Designing a nanobody against a DUF1488 domain-containing protein

A phenylalanine on a beta strand is the landmark of this site on the target, a DUF1488 domain-containing protein. It offers a binder both an aromatic ring to lean on and a backbone to hydrogen-bond with, and beside its strand lies a helical surface of mixed hydrophobic and charged residues. Nothing here has been assayed: all structures and effects on binding are a model's predictions.

Target sequence: MLRIKPDHGTITFFLASGATRQMCQLATTFNTQKQAFSYLQRHRTEFERIARARLALGELEDGVVVLSML

Starting nanobody: QLQLQESGPGLVKPSETLSLTCTVSGGSVSSSGYLWGWIRQPPGKGLEWIGHIDYSGSTDYNPSLENRVTISVDTSKNQFSLKLSSVTAADTAVYYCARFKKLSDGGMLLNYRGQGTLVTVSS

The predicted pose of the binder on its target:
């Protein structure tokens, strides 16, 4: 289920490329959305790679690619 | 605190146009750096991004829907809207309006979304 407001370190984002913007959710142990966002952006290339690989395998939870910290 | 509220008819006949409005409070649709848009979830199916618009009127749409979708912003009313033409039963879904934060790499972050409104396409 998508969250309406930030929830601690869980962040929802969309892949940067592709005709259909695939929704992704990254669960982190950070206490704020700002920290989680910084972590996501620091590792963005790797998360894009992992997310696209899981999408290609059809690994979705309610239409969302669910990711964990590296 | 930012709030987004969907409004519009909950029942639309096949071949007609689905029309929804999102009213924004606690923030402004004129804010740069944000995108205003729509996502939907058909019953028992996955979430689908529909499209978004920025304060200047620049749009981006899901290619599977782009020939039927128009998203507009009305800064004077602090609202944005969705029109989806030529609907069928496949367009029955819970529709959410949302604010996305632009990311420097071309992606976007889902920042806020409304509670959602069910639109049923039925005779």
């Amino acid at each position: 289920m998508l969250r309406i407001k930030p929830d601690h370190g869980t962040i929802t984002f969309f892949l940067a490329s592709g005709a259909t913007r695939q929704m992704c959710q990254l669960a982190t142990t950070f206490n704020t959305q700002k920290q989680a966002f910084s972590y996501l952006q620091r590792h963005r290339t790797e998360f894009e790679r992992i997310a696209r690989a899981r999408l290609a395998l059809g690994e979705l939870e309610d239409g969302v690619v669910v990711l964990s910290m590296l | 605190q930012l709030q987004l509220q969907e409004s519009g008819p909950g029942l639309v006949k096949p071949s007609e146009t689905l029309s929804l409005t999102c009213t924004v409070s606690g923030g402004s649709v004129s804010s740069s750096g944000y995108l205003w848009g729509w996502i939907r979830q058909p019953p028992g199916k996955g979430l689908e991004w529909i499209g978004h618009i920025d304060y200047s009127g620049s749009t981006d749409y899901n290619p599977s829907l782009e020939n039927r979708v128009t998203i507009s912003v009305d800064t004077s009313k602090n609202q944005f809207s969705l029109k989806l033409s030529s609907v069928t039963a496949a367009d029955t879904a819970v529709y959410y309006c949302a604010r996305f934060k632009k990311l420097s790499d071309g992606g976007m972050l889902l920042n806020y979304r409304g509670q959602g409104t069910l639109v049923t396409v039925s005779s």

Numbering runs sequentially along each chain, without an antibody scheme. The landmark is target F14, which binder W49, F100 and M108 surround at the start. The binder's CDR3 loop runs along that strand, with M108 and L110 bonding backbone to backbone with target F14 and T12. In CDR2, binder D60 forms a salt bridge with target R21. Each mutant is built on, and compared with, the best design so far, called the baseline.

1. Introducing G to D at position 106, G to A at 107 and L to F at 109, all in CDR3, raises the binder's predicted affinity. Binder G106 had a backbone hydrogen bond to target R21; D106 instead pairs with the backbone of target A16 and forms a salt bridge with target R52. Binder A107 makes only light contact, while F109 keeps leucine's contact with target I11 and adds the helical Q33 and F37. The pose shifts, bringing binder L103 against target F13 and L40 and costing binder D105 its salt bridge with target R44. This mutant alone cannot apportion credit, and all three edits enter the baseline.

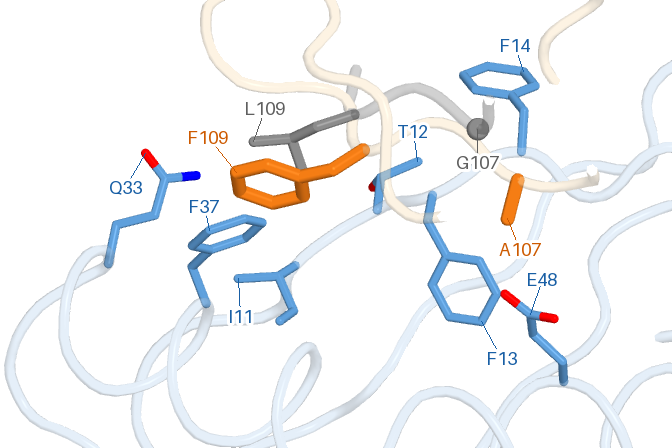
L to F at position 109 and G to A at 107, with old side chains gray, new ones orange and target residues, including I11, Q33 and F37, blue. These views use one predicted model apiece and draw its polar contacts as dashes; the text follows the consensus of the predictions, so the two can differ.

2. The mutant with L to W at position 103, in CDR3, shows essentially no change in computed affinity. Both side chains lie against target F13, L40 and R44. Tryptophan trades target Q41 for E48 and adds a backbone hydrogen bond to R44, while binder K101 loses target F37. The gains and losses may simply cancel, and the baseline keeps leucine.

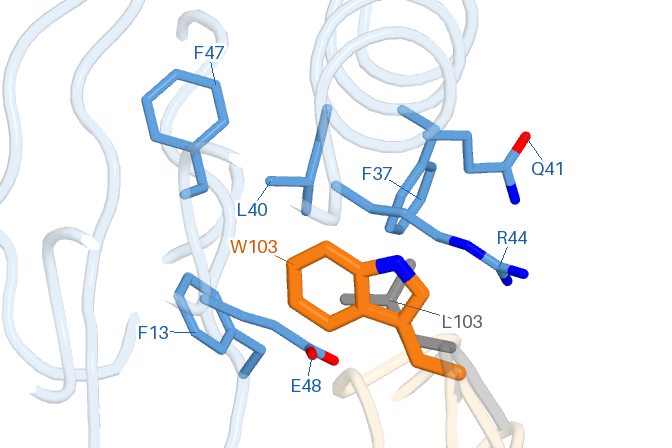
L to W at position 103, with target F13, L40, Q41, R44 and E48.

3. With F to R at position 109, the mutant is expected to bind far less tightly than the baseline. The phenylalanine rests on target I11, Q33 and F37, whereas the arginine mutant cannot be placed reliably on the target. A charge is plausibly a poor match for this largely hydrophobic patch. The edit is dropped.

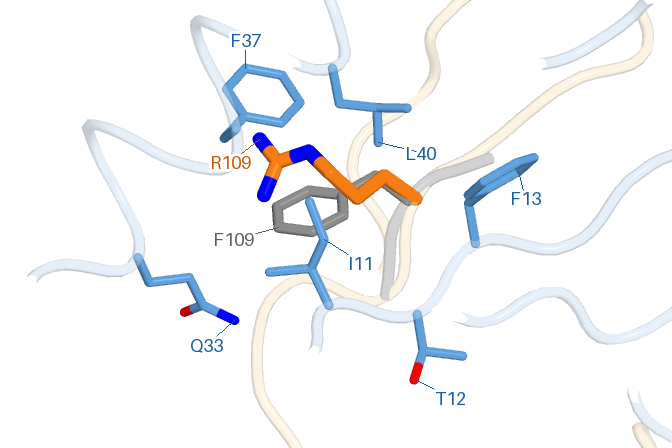
F to R at position 109, overlaid on the baseline pose, with target I11, Q33 and F37.

4. In silico, the mutant combining A to G at position 107, M to N at 108 and F to L at 109 declines sharply in affinity. No dependable model of its complex emerges. Two edits restore starting residues, and the other puts a short polar side chain where methionine lay against target F14 and R21. Lost hydrophobic surface is a reasonable explanation, though the edits cannot be separated, and none is kept.

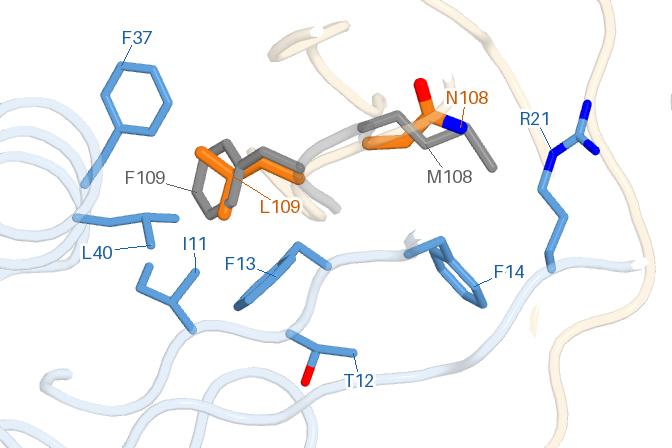
F to L at position 109 and M to N at 108, with target I11, F14, R21 and F37.

5. Bearing F to Y at position 109, the binder is predicted to bind more strongly. The ring leaves target I11 and Q33, stays on F37, and now meets F13, L40 and Q41, with a hydrogen bond to Q41. Tyrosine seems to suit a hydrophobic patch with a polar rim, since it offers both a ring and a hydroxyl. This mutant becomes the baseline.

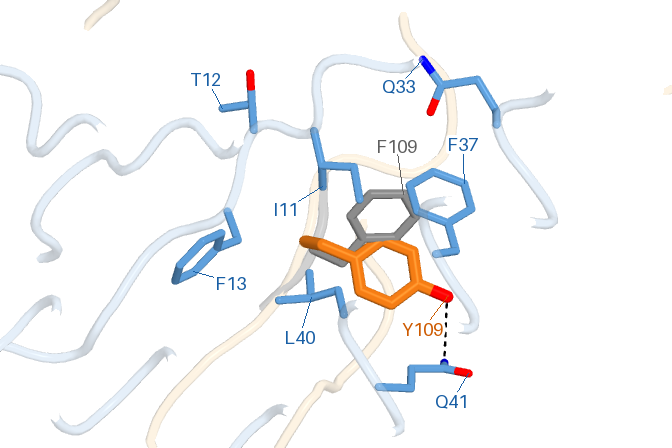
F to Y at position 109, with target F13, F37, L40 and Q41.

6. Relative to the baseline, F to L at position 100 seems to disfavor complex formation strongly in the model. Either CDR3 residue touches target F14, and binder framework residue I39 now does too, so the contacts do not explain the loss. Perhaps ring against ring gives a fit that leucine cannot reproduce. Phenylalanine stays.

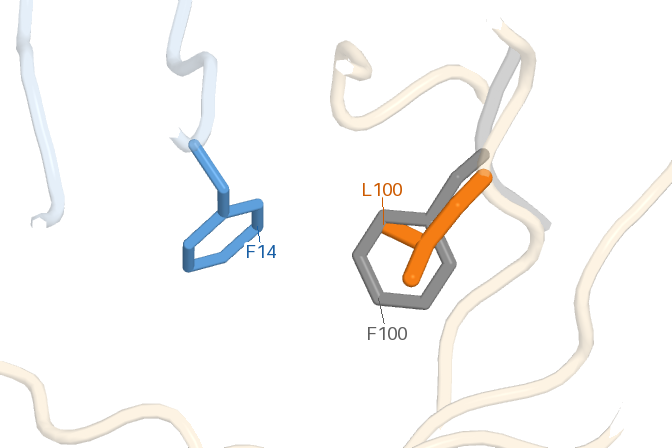
F to L at position 100, with target F14.

7. Introducing L to D at position 103, Y to H at 109 and L to T at 110 greatly lowers predicted affinity. In the baseline, binder L103 and Y109 share target L40 and Q41, and binder L110 lies on target T12. The mutant has no trustworthy pose to compare. All three edits make the loop more polar, which may weaken its packing, and all are discarded.

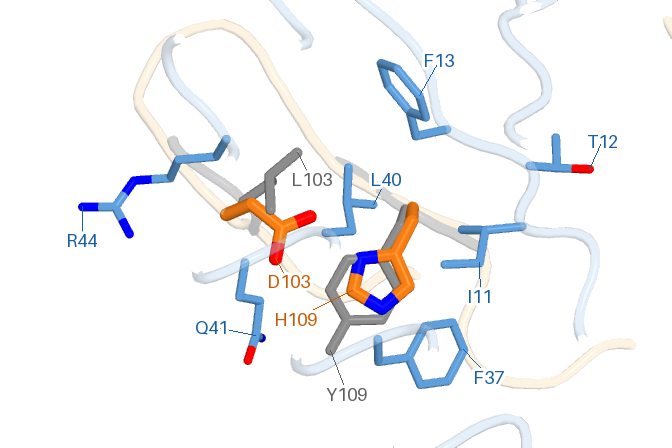
Y to H at position 109 and L to D at 103, overlaid on the baseline pose, with target F37, L40, Q41 and R44.

8. The mutant with Y to D at position 109 shows a large loss in computed affinity. Aspartate still reaches target F37, but gives up F13, L40 and the hydrogen bond to Q41. A short, charged side chain probably leaves the patch underfilled and is costly to take out of water. The baseline retains tyrosine.

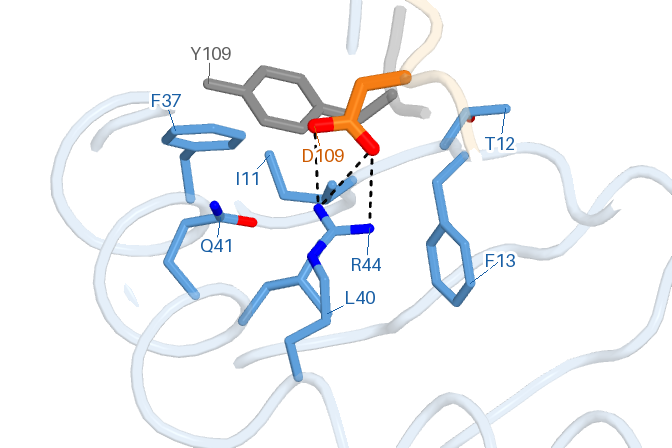
Y to D at position 109, with target F13, F37, L40 and Q41.

9. With N to F at position 111, in CDR3, the mutant is expected to bind less tightly than the baseline. Asparagine only grazes target F37 and phenylalanine settles against it, but binder L103 loses target L40. The added ring may disturb neighboring packing that is worth more than the new contact. It is not carried forward.

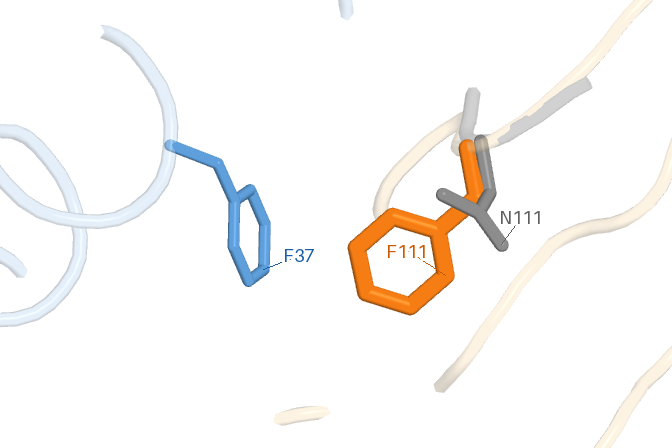
N to F at position 111, with target F37.

10. In silico, L to Y at position 103 brings a steep decline in affinity. Tyrosine keeps target L40 and R44 and adds F13 and E48, but loses Q41 and the backbone hydrogen bond to R44. Size alone is an unlikely cause, since tryptophan is tolerated in mutant 2. That mutant has the backbone bond, which may matter, although it also has a different residue at binder position 109. Leucine remains.

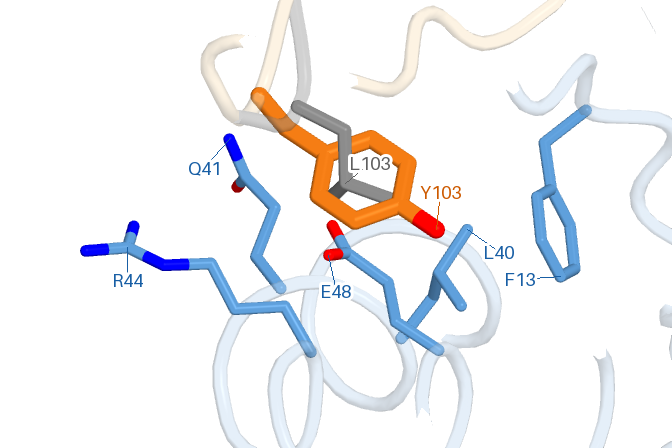
L to Y at position 103, with target F13, L40, R44 and E48.

11. Bearing S to R at position 104, in CDR3, the binder is predicted to bind much less strongly. Serine hydrogen-bonds to target E48. Arginine could in principle pair with that glutamate, yet it finds no stable partner. Binder L103 also loses target R44, and binder D106 its salt bridge with target R52. A small side chain appears to fit this part of the loop better, and serine is kept.

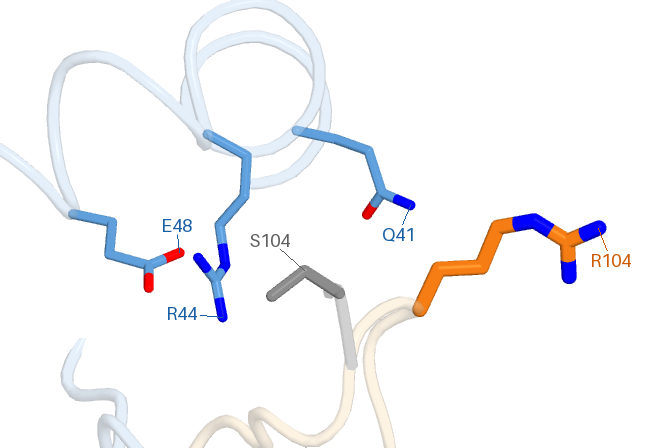
S to R at position 104, with target Q41, R44 and E48.

12. Relative to the baseline, D to W at position 106 seems to disfavor the modelled complex heavily. The backbone bond to target A16 survives, and tryptophan spreads over target F13, L15, R44 and E48. However, the salt bridge with target R52 disappears, the pose moves, and binder S104 loses its bond to target E48. The extra packing apparently cannot replace these polar interactions, so aspartate stays.

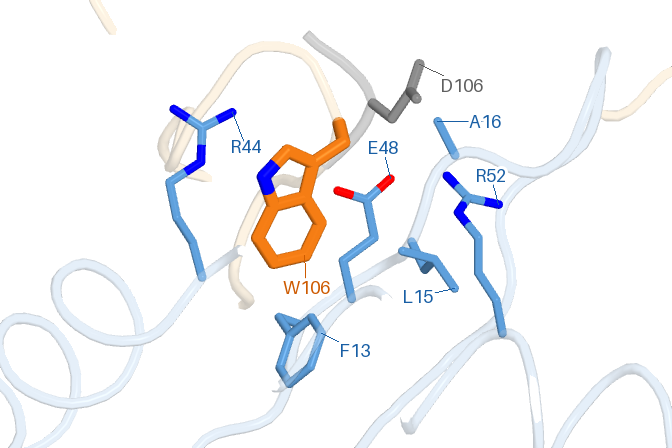
D to W at position 106, with target L15, A16, R44, E48 and R52.

13. Introducing A to G at position 107 greatly lowers predicted affinity. Alanine sits against target E48, whereas glycine only brushes it and target F14, L15 and R21. This reversal isolates one edit from mutant 1 and shows that it matters in the present baseline. The methyl group may fill a small gap, restrain the loop, or both. Alanine is retained.

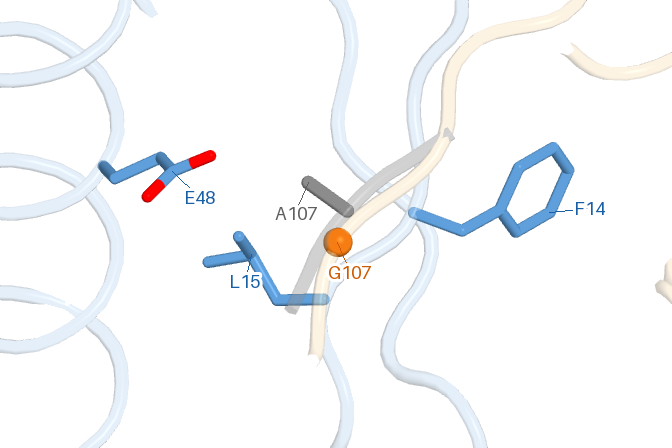
A to G at position 107, with target F14, L15 and E48.

14. The mutant with M to F at position 108 shows a gain in computed affinity. Like methionine, phenylalanine lies against target F14 and R21 and keeps the backbone bond to F14. Binder A107 now rests on target L15, while binder W49 loses target T20. Since the partners of position 108 are unchanged, the reason is an inference: a flat, rigid ring may fit an aromatic ring and an arginine better than a flexible chain does. The edit joins the baseline.

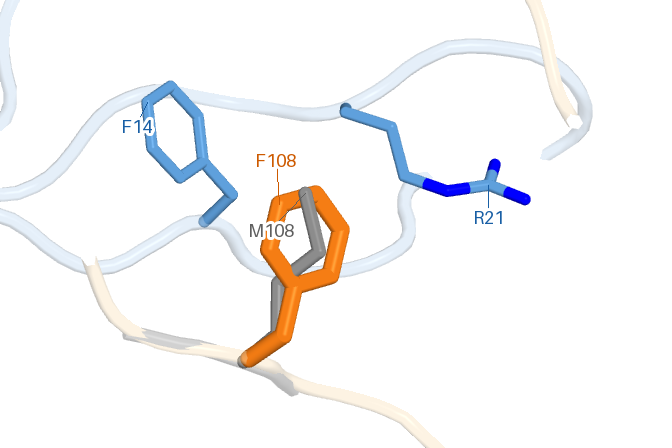
M to F at position 108, with target F14 and R21.

15. With L to H at position 110, the mutant is expected to bind far less tightly than the baseline. Leucine lies on target T12 and pairs with its backbone; with histidine, the binder's placement is uncertain. Histidine could make the same backbone bond, so its more polar, differently shaped side chain presumably unsettles the pairing. The baseline stands.

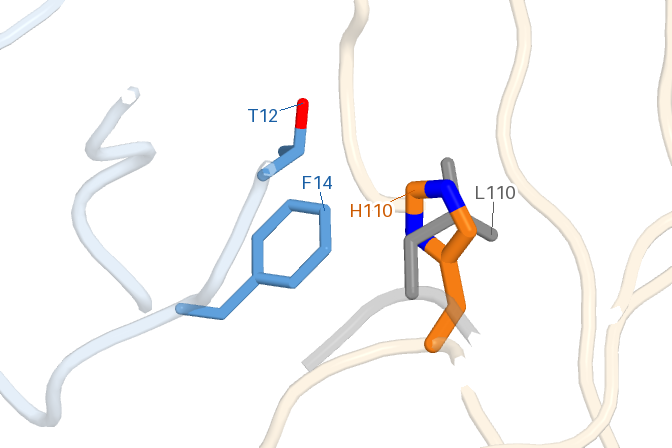
L to H at position 110, with target T12 and F14.

16. In silico, combining A to Y at position 107, Y to E at 109 and N to L at 111 sends affinity far below the baseline's. No reliable pose shows what replaces alanine's contact with target L15 or tyrosine's with the patch around target F37. The charge at binder position 109 is a suspect, given mutants 3 and 8, but the other edits may contribute. None is adopted.

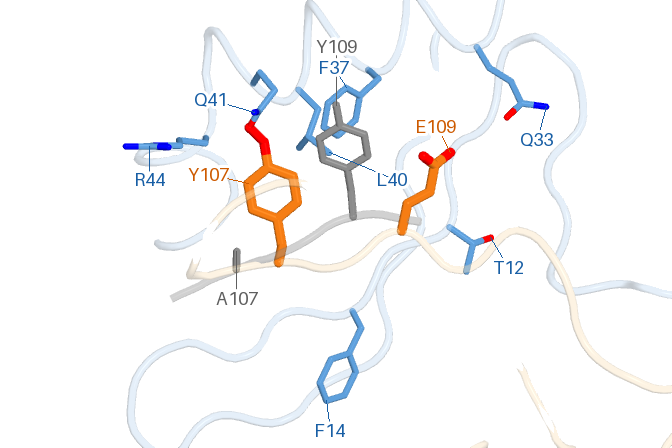
A to Y at position 107 and Y to E at 109, with target F14, F37, L40 and Q41.

17. Bearing D to L at position 106, Y to L at 109 and N to Y at 111, the binder is predicted to bind much less strongly. Binder L106 keeps the backbone bond to target A16 but cannot form a salt bridge with R52. Binder L109 touches target I11 and F37, giving up F13, L40 and Q41, and binder Y111 leans on target F37. Each position also suffers under a different single edit, so the blame may be shared. The baseline is unchanged.

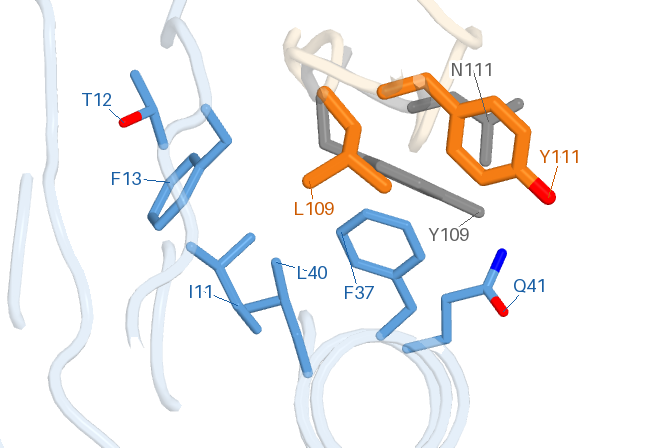
Y to L at position 109 and N to Y at 111, with target I11, F37, L40 and Q41.

18. Relative to the baseline, F to I at position 100, L to Q at 103 and S to Y at 104 together seem to disfavor the modelled complex strongly. Binder I100 still meets target F14, but Q103 keeps only target R44, and Y104 loses serine's bond to target E48. The binder shifts, and its D106 parts from target R52. The result echoes mutants 6 and 11 without singling out an edit, and all three are dropped.

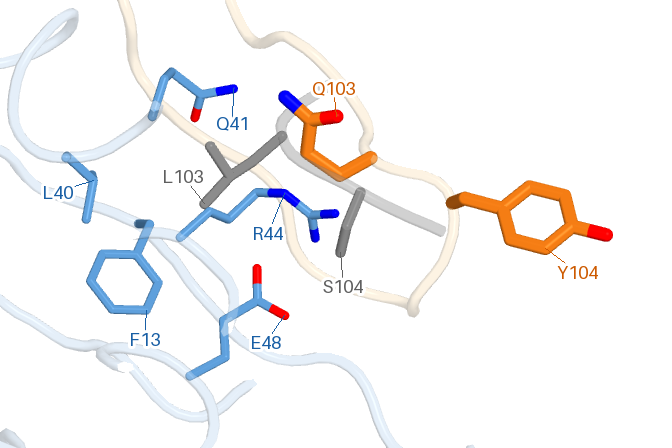
L to Q at position 103 and S to Y at 104, with target L40, Q41, R44 and E48.

The best design overall is mutant 14, predicted to bind far better than the start and modelled with a confident interface. It carries G to D at position 106, G to A at 107, M to F at 108 and L to Y at 109.

Final nanobody: QLQLQESGPGLVKPSETLSLTCTVSGGSVSSSGYLWGWIRQPPGKGLEWIGHIDYSGSTDYNPSLENRVTISVDTSKNQFSLKLSSVTAADTAVYYCARFKKLSDDAFYLNYRGQGTLVTVSS

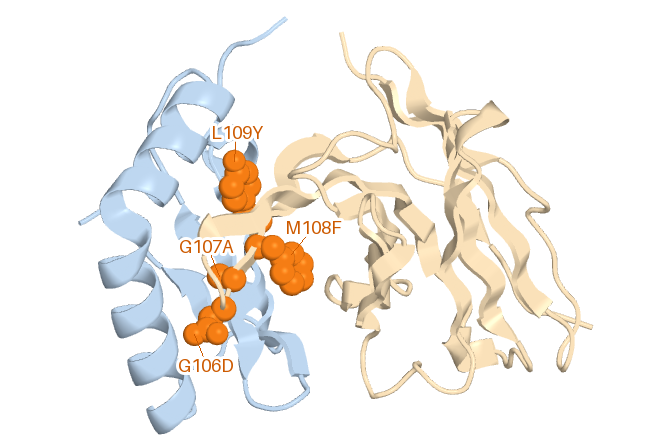
The whole final complex, with the target pale blue, the binder pale orange and the side chains that differ from the start as orange spheres.

For this target, the predictions favor a CDR3 whose backbone pairs with target A16, F14 and T12 through binder positions 106, 108 and 110. They favor phenylalanines at binder 100 and 108 around target F14, leucine at binder 110, and tyrosine at binder 109 to cover target F13, F37 and L40 while bonding to Q41. Elsewhere in the loop they prefer alanine at 107, serine at 104 facing target E48, and aspartate at 106 facing target R52. Leucine serves at binder 103, where tryptophan is comparable on an earlier baseline and tyrosine fares much worse. Binder L47, W49, D60 and P63 also sit in the interface, though no mutant tests them.

The predictions argue against charge at binder position 109, leucine at 100, glycine at 107, histidine at 110, and bulky replacements at 104, 106 or 111. A larger side chain can touch more of this target and still lower predicted affinity, so judge each edit by what its neighbors lose as well as by what it gains.